# Nanobody replacements against an Erwiniaceae DUF1120 domain-containing protein

Target sequence: MELKRMLSAITLLTGMMLSTVVPASTQATLQIRGTIQPASCDIRFDGGGILDWQQISAASLSSSKSTPLTTKNIKLNISCDTPTLFAVRARDIAQKAGEAKIDGKAAETSFSLGATEAGKNIGAYRIHTPADRSMVDGHPMQKITVSADEGKSWAEAKGSVLWKYQGEELVSFTSDMLRVPIPAKNVVFDMNVTPWIVALDALGTSDEVTIAGSATFDIVYL

Starting nanobody, numbered sequentially along the chain: QVQLQESGGGLVQAGGSLRLSCAASGYPFSLLTAGWYRQAPGKEREFVAAINIIGGTSYADSVKGRFTISRDNAKNTVYLQMNSLKPEDTAVYYCAATRGGVNGESYWGQGTQVTVSS

Backbone model:
């Protein structure tokens, strides 16, 4: 009886003496964290990037001259996570790229509408961007400028541009004061697209012809 | 507040050269787009040249090939090298700078006189 009480008393005292003690730290650690990331912008067209002239009556086309179609509008949107210096370049990727003509005349601004099954050129389209219908960070775009040398020098700033198909010219935006590319987060290029169908005589068929123009628009970080 | 001080103006004979300098203070110059404007008597102030923070340049067509803009961020200075000067280049030349994008603040120097004699 008494040995069990003494063992119980010793066990209780021992239990009370085995309290957990958290050691005080004589050291504190500072961690420096972060991530260096490249600029990130998203580029997309409204409406999935599709302009469709649907059914074009052959009766509406000239037999001997290029015929312009109704101009359609589309918007190219660029959204960046921070204010970013960038430009955009367009490249024609359609069949017969670089071979499109309007009334037999070539131009750097003539994007291809593709070819018939017989390999005939269907026509060209032009893309016009007016600055005053375009937006930079919620304000009307003041001026547009271009570079032919990968952003080293910039042309005299203008109120509009006709896009070139070769993928060599950089297109950017500026203000009346700055006149060189300026940083932005959100940019909208307004685009007016006008197709020109070759003369029916040059097309060489009365069969159904599918217009298949295609171009890429790429961000170039400056 | 950004402060701009031009120097290097003066009188020069046609065909000659001048180098304008513009010293900036009150803001990190490496973060400024900088440029030059000019104003002849009785005319509107006109753009001459600009250089952005990454060294991209733009020129008015009337000076392209004759004038060169450059920057030295270590000296907080933008330069305008003016070659093959013509009497038509006679004007007060203003240094200009902006900080930020489309809504950025713009700053002007006091101007320096350039006179090209025939």
């Amino acid at each position: 009886m008494e040995l069990k009480r003494m063992l119980s008393a010793i066990t209780l005292l021992t239990g009370m003496m085995l309290s957990t003690v958290v050691p005080a730290s004589t050291q504190a650690t500072l961690q420096i964290r972060g991530t260096i990331q490249p600029a990130s912008c998203d580029i997309r067209f409204d409406g999935g990037g599709i302009l469709d002239w649907q059914q074009i009556s052959a009766a509406s086309l000239s037999s001997s001259k290029s015929t312009p179609l109704t101009t359609k509008n589309i918007k190219l949107n660029i959204s960046c996570d921070t204010p970013t210096l960038f430009a955009v370049r367009a490249r024609d990727i359609a069949q017969k790229a670089g071979e499109a003509k309007i009334d037999g005349k070539a131009a750097e601004t003539s994007f291809s509408l593709g070819a018939t099954e017989a390999g005939k050129n269907i026509g060209a389209y032009r893309i016009h961007t007016p600055a005053d219908r375009s937006m930079v960070d919620g304000h009307p775009m003041q001026k547009i400028t271009v570079s032919a040398d990968e952003g080293k020098s910039w042309a005299e700033a203008k109120g509009s541009v006709l896009w070139k198909y070769q993928g060599e010219e950089l297109v950017s935006f500026t203000s009346d004061m700055l006149r060189v590319p300026i940083p932005a987060k959100n940019v909208v290029f307004d685009m007016n697209v006008t197709p020109w169908i070759v003369a029916l005589d040059a097309l060489g068929t009365s069969d159904e012809v599918t217009i298949a123009g295609s171009a890429t628009f790429d961000i170039v970080y400056l | 507040q950004v402060q701009l001080q031009e120097s290097g103006g003066g009188l020069v004979q046609a065909g000659g050269s001048l180098r304008l300098s513009c010293a900036a203070s009150g803001y990190p110059f490496s973060l400024l787009t900088a440029g030059w404007y000019r104003q002849a008597p009785g005319k509107e102030r006109e753009f001459v040249a600009a250089i952005n923070i990454i060294g991209g340049t733009s020129y008015a067509d009337s000076v392209k090939g004759r004038f060169t803009i450059s920057r030295d961020n270590a000296k907080n200075t933008v330069y305008l090298q003016m070659n093959s000067l013509k009497p038509e280049d006679t004007a007060v030349y203003y240094c200009a700078a902006t900080r930020g994008g489309v809504n950025g603040e713009s700053y002007w120097g006091q101007g320096t006189q350039v006179t090209v004699s025939s």

All structures and binding outcomes here were computed, not measured.

## Step 1: S58L

The binder's S58, in CDR2, hydrogen-bonded to the backbone of target W154, A155 and R179 and rested against W154. Leucine was expected to reduce affinity sharply, and no reliable binding mode emerged. Losing the hydroxyl and adding bulk probably suited this polar stretch of backbone poorly.

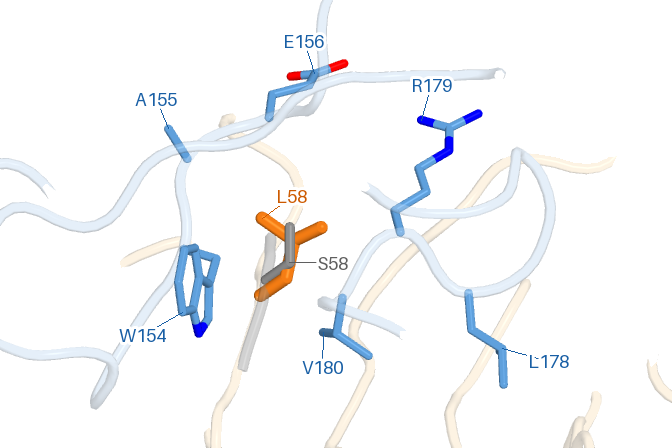
Binder S58L near target W154, A155 and R179, with the old side chain gray, the new one orange and target residues blue. Dashes in these pictures mark polar contacts in a single prediction; the discussion ignores those that don't recur across predictions.

## Step 2: G100T

G100, in the binder's CDR3, had no consistent contact with the target. Threonine was expected to reduce affinity and left the complex uncertain. The contacts did not explain this, though the loop may have needed glycine's flexibility.

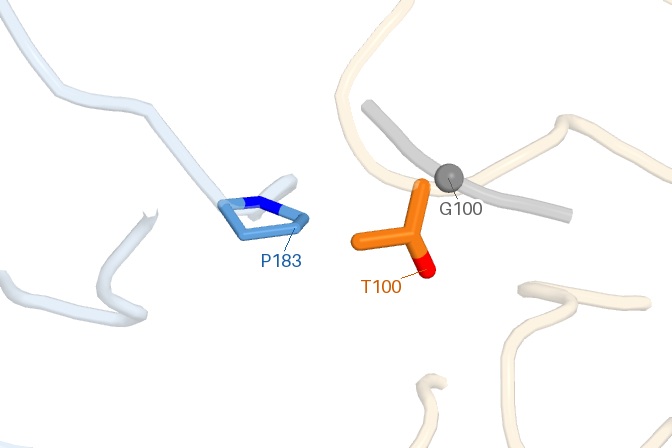
Binder G100T beside target P183.

## Step 3: N52I

The binder's CDR2 residue N52 lay against target V180. A large reduction in affinity was expected with isoleucine, and the nanobody could not be placed reliably. Despite the hydrophobic neighbor, the site may have needed asparagine's shape or polar amide.

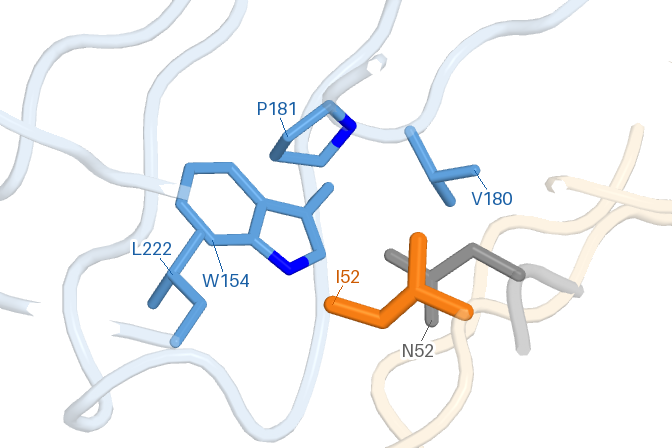
Binder N52I with target W154, V180 and P181.

## Step 4: N52F + V102W

This step replaced the binder's N52, next to target V180, and its CDR3 residue V102, which touched target V136 and I182. The pair was expected to reduce affinity greatly and gave no dependable complex. Either aromatic ring could have crowded the interface, but their effects could not be separated.

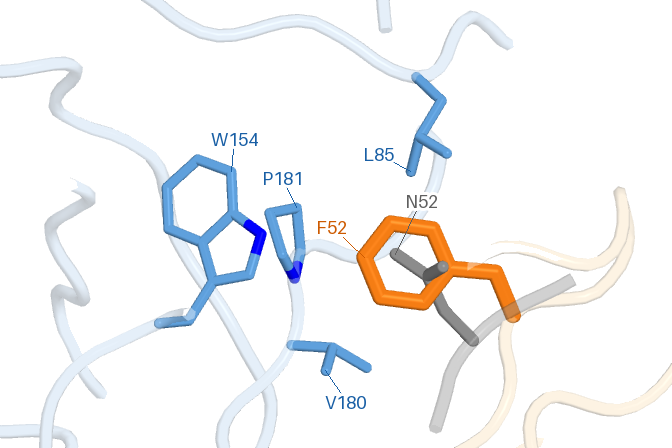
Binder N52F among target L85, W154, V180 and P181.

## Step 5: G56H + S58N

In the binder's CDR2, G56 grazed target G151, K152, W154 and V180, while S58 bonded to the target backbone. Expected affinity fell steeply, and the binding mode was unresolved. Asparagine can form hydrogen bonds but may have been too large here, or histidine may have lacked room.

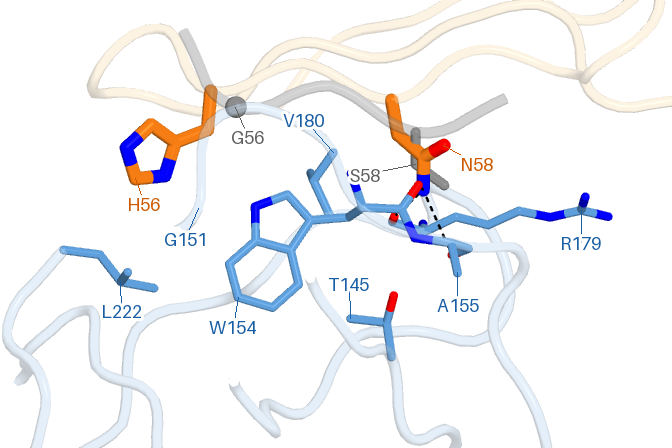
Binder G56H + S58N near target G151, W154, A155 and R179.

## Step 6: T98Q

T98, in the binder's CDR3, sat against target M177 and L178. Glutamine was expected to enhance affinity greatly, so this design became the baseline.

Q98 gave up the M177 contact, kept L178 and hydrogen-bonded to target S175. Elsewhere, binder A50 gained contact with target L178, and binder V102 with target Q142. The longer side chain probably helped by reaching a polar partner while still lying along the leucine.

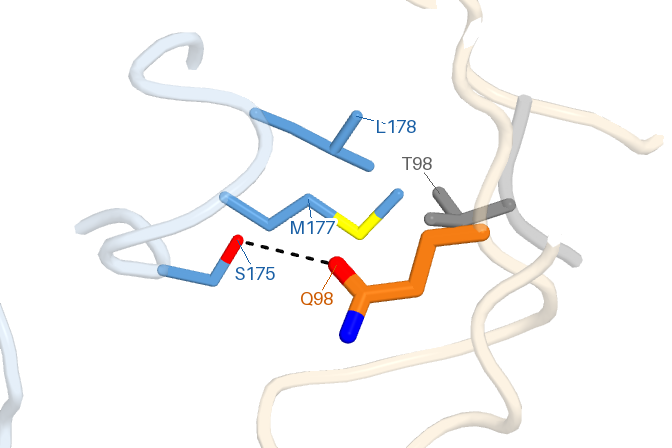
Binder T98Q with target S175, M177 and L178.

## Step 7: G101S

The binder's G101, in CDR3, only brushed target I182 and P183. Serine was expected to leave affinity essentially unchanged and was not kept. It made the same faint contacts, suggesting that a small side chain fitted but gained nothing.

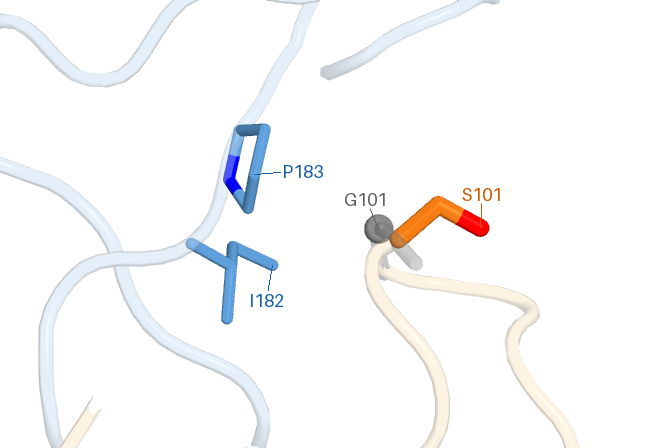
Binder G101S beside target I182 and P183.

## Step 8: A34M

A34, in the binder's CDR1, made no steady contact with the target. With methionine, the design was expected to have enhanced affinity, and it became the baseline, carrying T98Q + A34M.

M34 touched target L178 only lightly, which hardly explained the gain. This position usually faces a nanobody's core, so better internal packing may have steadied the binding surface.

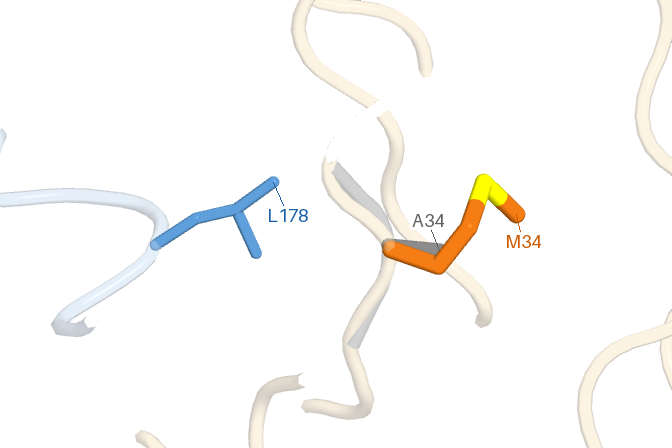
Binder A34M near target L178.

## Step 9: I54V + S58P

The binder's I54, in CDR2, contacted target L85 and L222, and its S58 now bonded to the backbone of target W154 and R179. Together the replacements were expected to reduce affinity severely, and no trustworthy complex formed. Proline, which lacks a hydroxyl and constrains the backbone, was the likelier cause given step 1, but it was not tested alone.

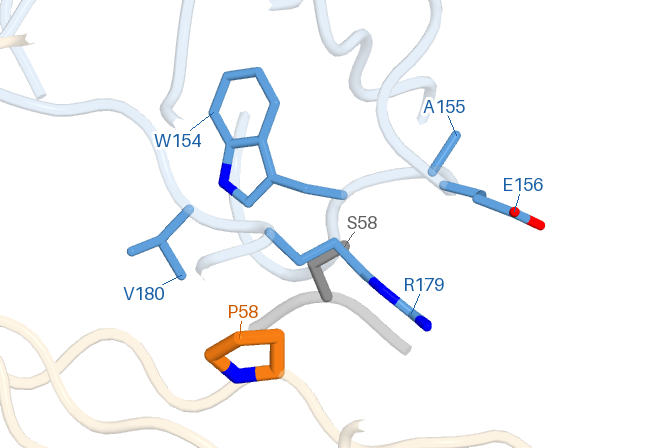
Binder S58P near target W154, A155 and R179.

## Step 10: G35D + G56A

Both binder glycines made only glancing contacts: G35 in CDR1 with target L178, and G56 with target G151, K152, W154 and V180. A large reduction in affinity was expected, and the binder's placement became uncertain. A charge beside leucine could have been costly, or position 56 may have had no room for even a methyl group.

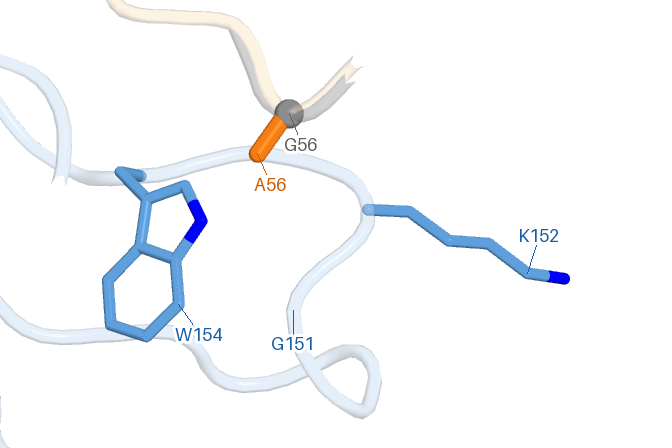
Binder G56A, laid onto the earlier design's pose, with target G151, K152 and W154.

## Step 11: T33N + N103G

The binder's T33, in CDR1, leaned on target L178, while its N103, in CDR3, touched and hydrogen-bonded to target H139. This combination was expected to reduce affinity substantially and yielded no credible binding mode. Glycine removed the side chain facing H139, and asparagine made the L178 contact more polar, so either could have contributed.

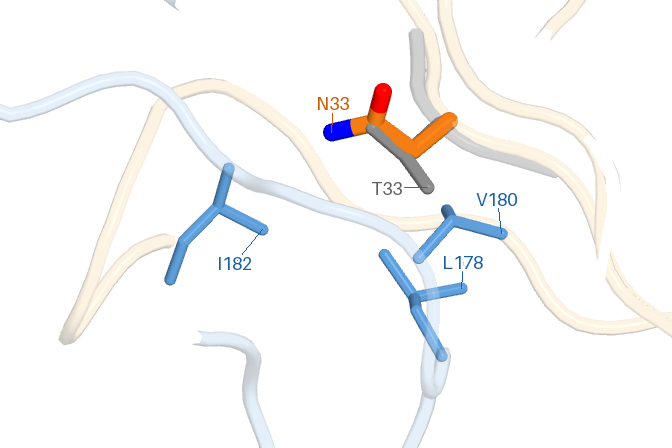
Binder T33N with target L178, V180 and I182.

## Step 12: T33N

Here the binder's T33, against target L178, was replaced alone. Asparagine by itself was expected to reduce affinity greatly.

N33 still touched L178, and binder T57 gained a hydrogen bond to the target's K152 backbone, but binder D61 lost its backbone hydrogen bond and packing with target E156. Threonine's methyl-bearing branch probably suited the leucine better. This replacement could account for step 11, leaving the effect of N103G unknown.

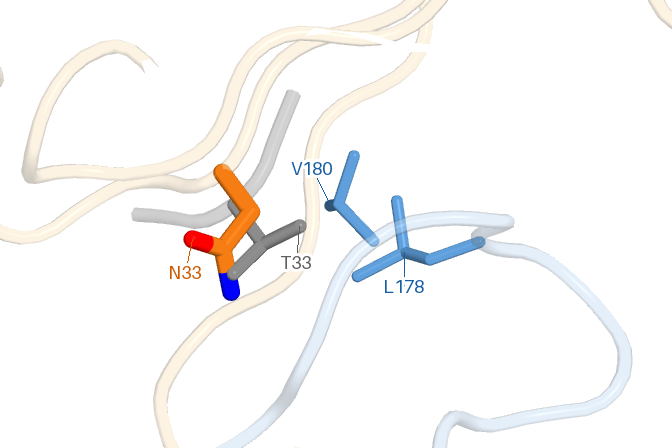
Binder T33N beside target L178 and V180.

## Step 13: Q98N

The binder's Q98 hydrogen-bonded to target S175 and lay along L178. Shortening it to asparagine was expected to reduce affinity by a wide margin.

N98 kept L178 but lost the S175 bond, and binder A50 lost its contact with L178. The amide was the same, so reach seemed to matter, consistent with step 6.

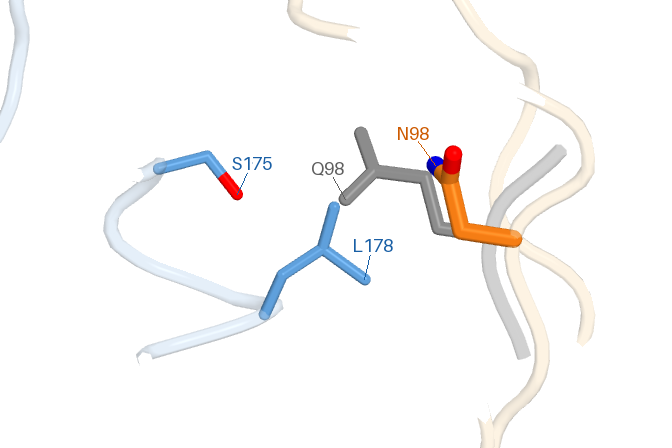
Binder Q98N with target S175 and L178.

## Step 14: A50L

A50, in the binder's CDR2, nestled against target L178 and V180. Leucine brought a large reduction in expected affinity and no well-defined complex. Its hydrophobic character matched those neighbors, but a methyl group probably already filled the space.

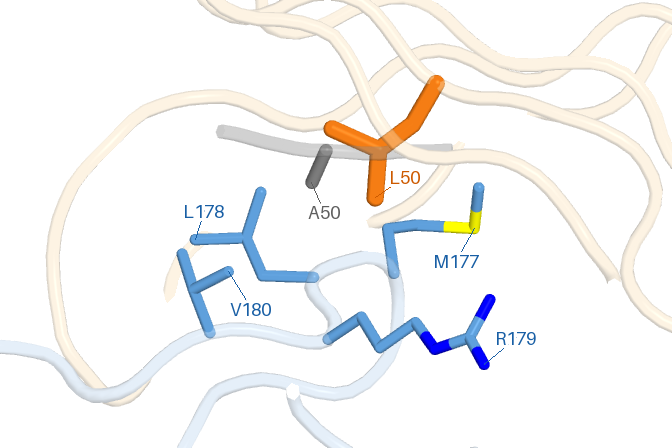
Binder A50L near target L178, R179 and V180.

## Step 15: S58D

The binder's S58 bonded to the backbone of target W154 and R179. Aspartate was expected to reduce affinity heavily, again without a reliable binding mode. Its carboxylate cannot ordinarily donate a hydrogen bond and may have been repelled by nearby target E156. Every variant at this position suggested a need for serine's small hydroxyl side chain.

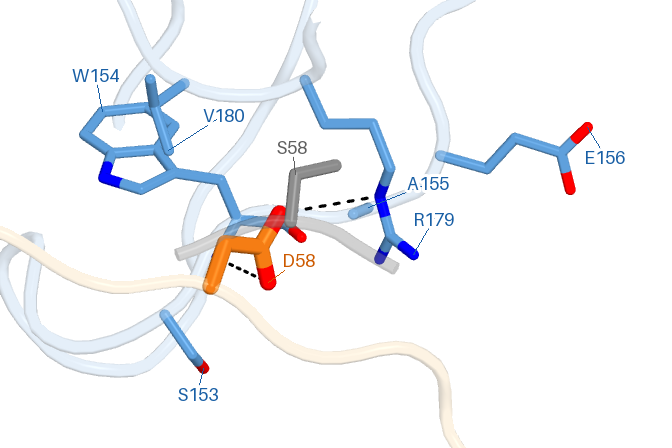
Binder S58D with target W154, E156 and R179.

## Step 16: I54V + Q98E

The binder's I54 touched target L85 and L222, while its Q98 bonded to target S175 and rested on L178. The pair was expected to enhance affinity and became the baseline.

V54 kept both hydrophobic contacts. E98 retained S175 and L178 and added M177, while binder T57 gained a hydrogen bond to the target's K152 backbone. Glutamate has glutamine's reach and may have accepted the serine's hydrogen bond more strongly, but neither replacement could be credited alone. Valine's presence here also pointed toward proline as the problem in step 9.

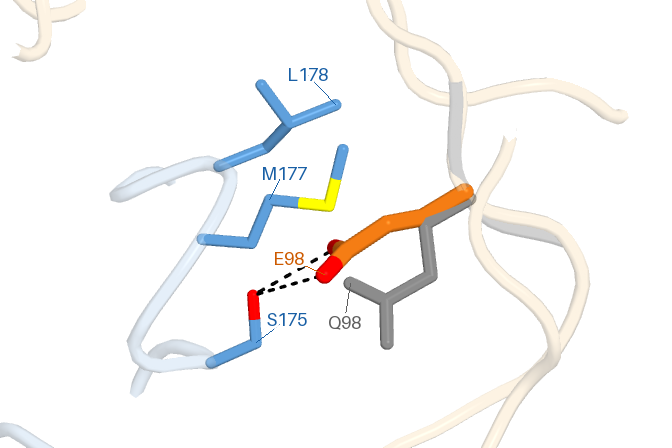
Binder Q98E with target S175, M177 and L178.

## The final design and what the target wants

The best design carried A34M + I54V + T98E. It had a confidently modelled interface and was expected to have greatly enhanced affinity over the start.

Final sequence: QVQLQESGGGLVQAGGSLRLSCAASGYPFSLLTMGWYRQAPGKEREFVAAINIVGGTSYADSVKGRFTISRDNAKNTVYLQMNSLKPEDTAVYYCAAERGGVNGESYWGQGTQVTVSS

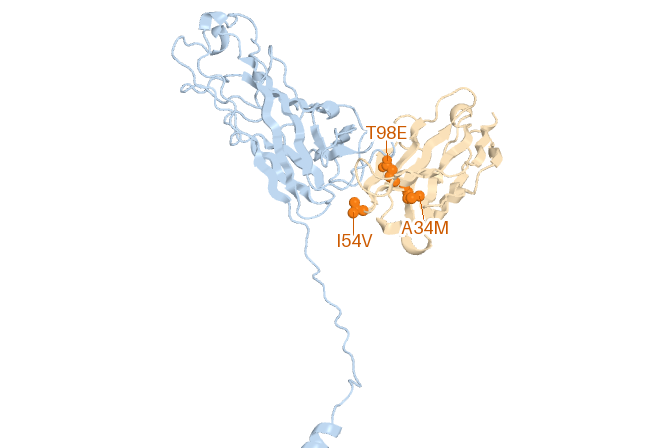
The whole final complex, with the target pale blue, the binder pale orange and side chains that differ from the start as orange spheres.

The predictions favored close coverage of the target's S175–I182 loop. Binder Y37, S106 and W108 met target M177, and binder F47 met target R179, though none was varied. Around target L178 and V180, the binder did best with threonine at 33, alanine at 50 and asparagine at 52. Binder position 98 favored glutamine or glutamate, long enough to bond with S175 while lying along L178. Methionine was preferred at 34, perhaps for internal support.

Along target K152–W154, the favored CDR2 kept T57's backbone pairing and a serine at 58. Valine or isoleucine at binder position 54 covered target L85 and L222. In CDR3, V102 met target V136 and I182, and N103 bonded to target H139, although neither was tested alone.

The predictions argued against larger side chains at binder positions 50 and 58, hydrophobic replacements at 52, asparagine at 33 or 98, and threonine at 100. Glycines 35 and 56 also looked safer left alone, though that evidence came only from paired replacements.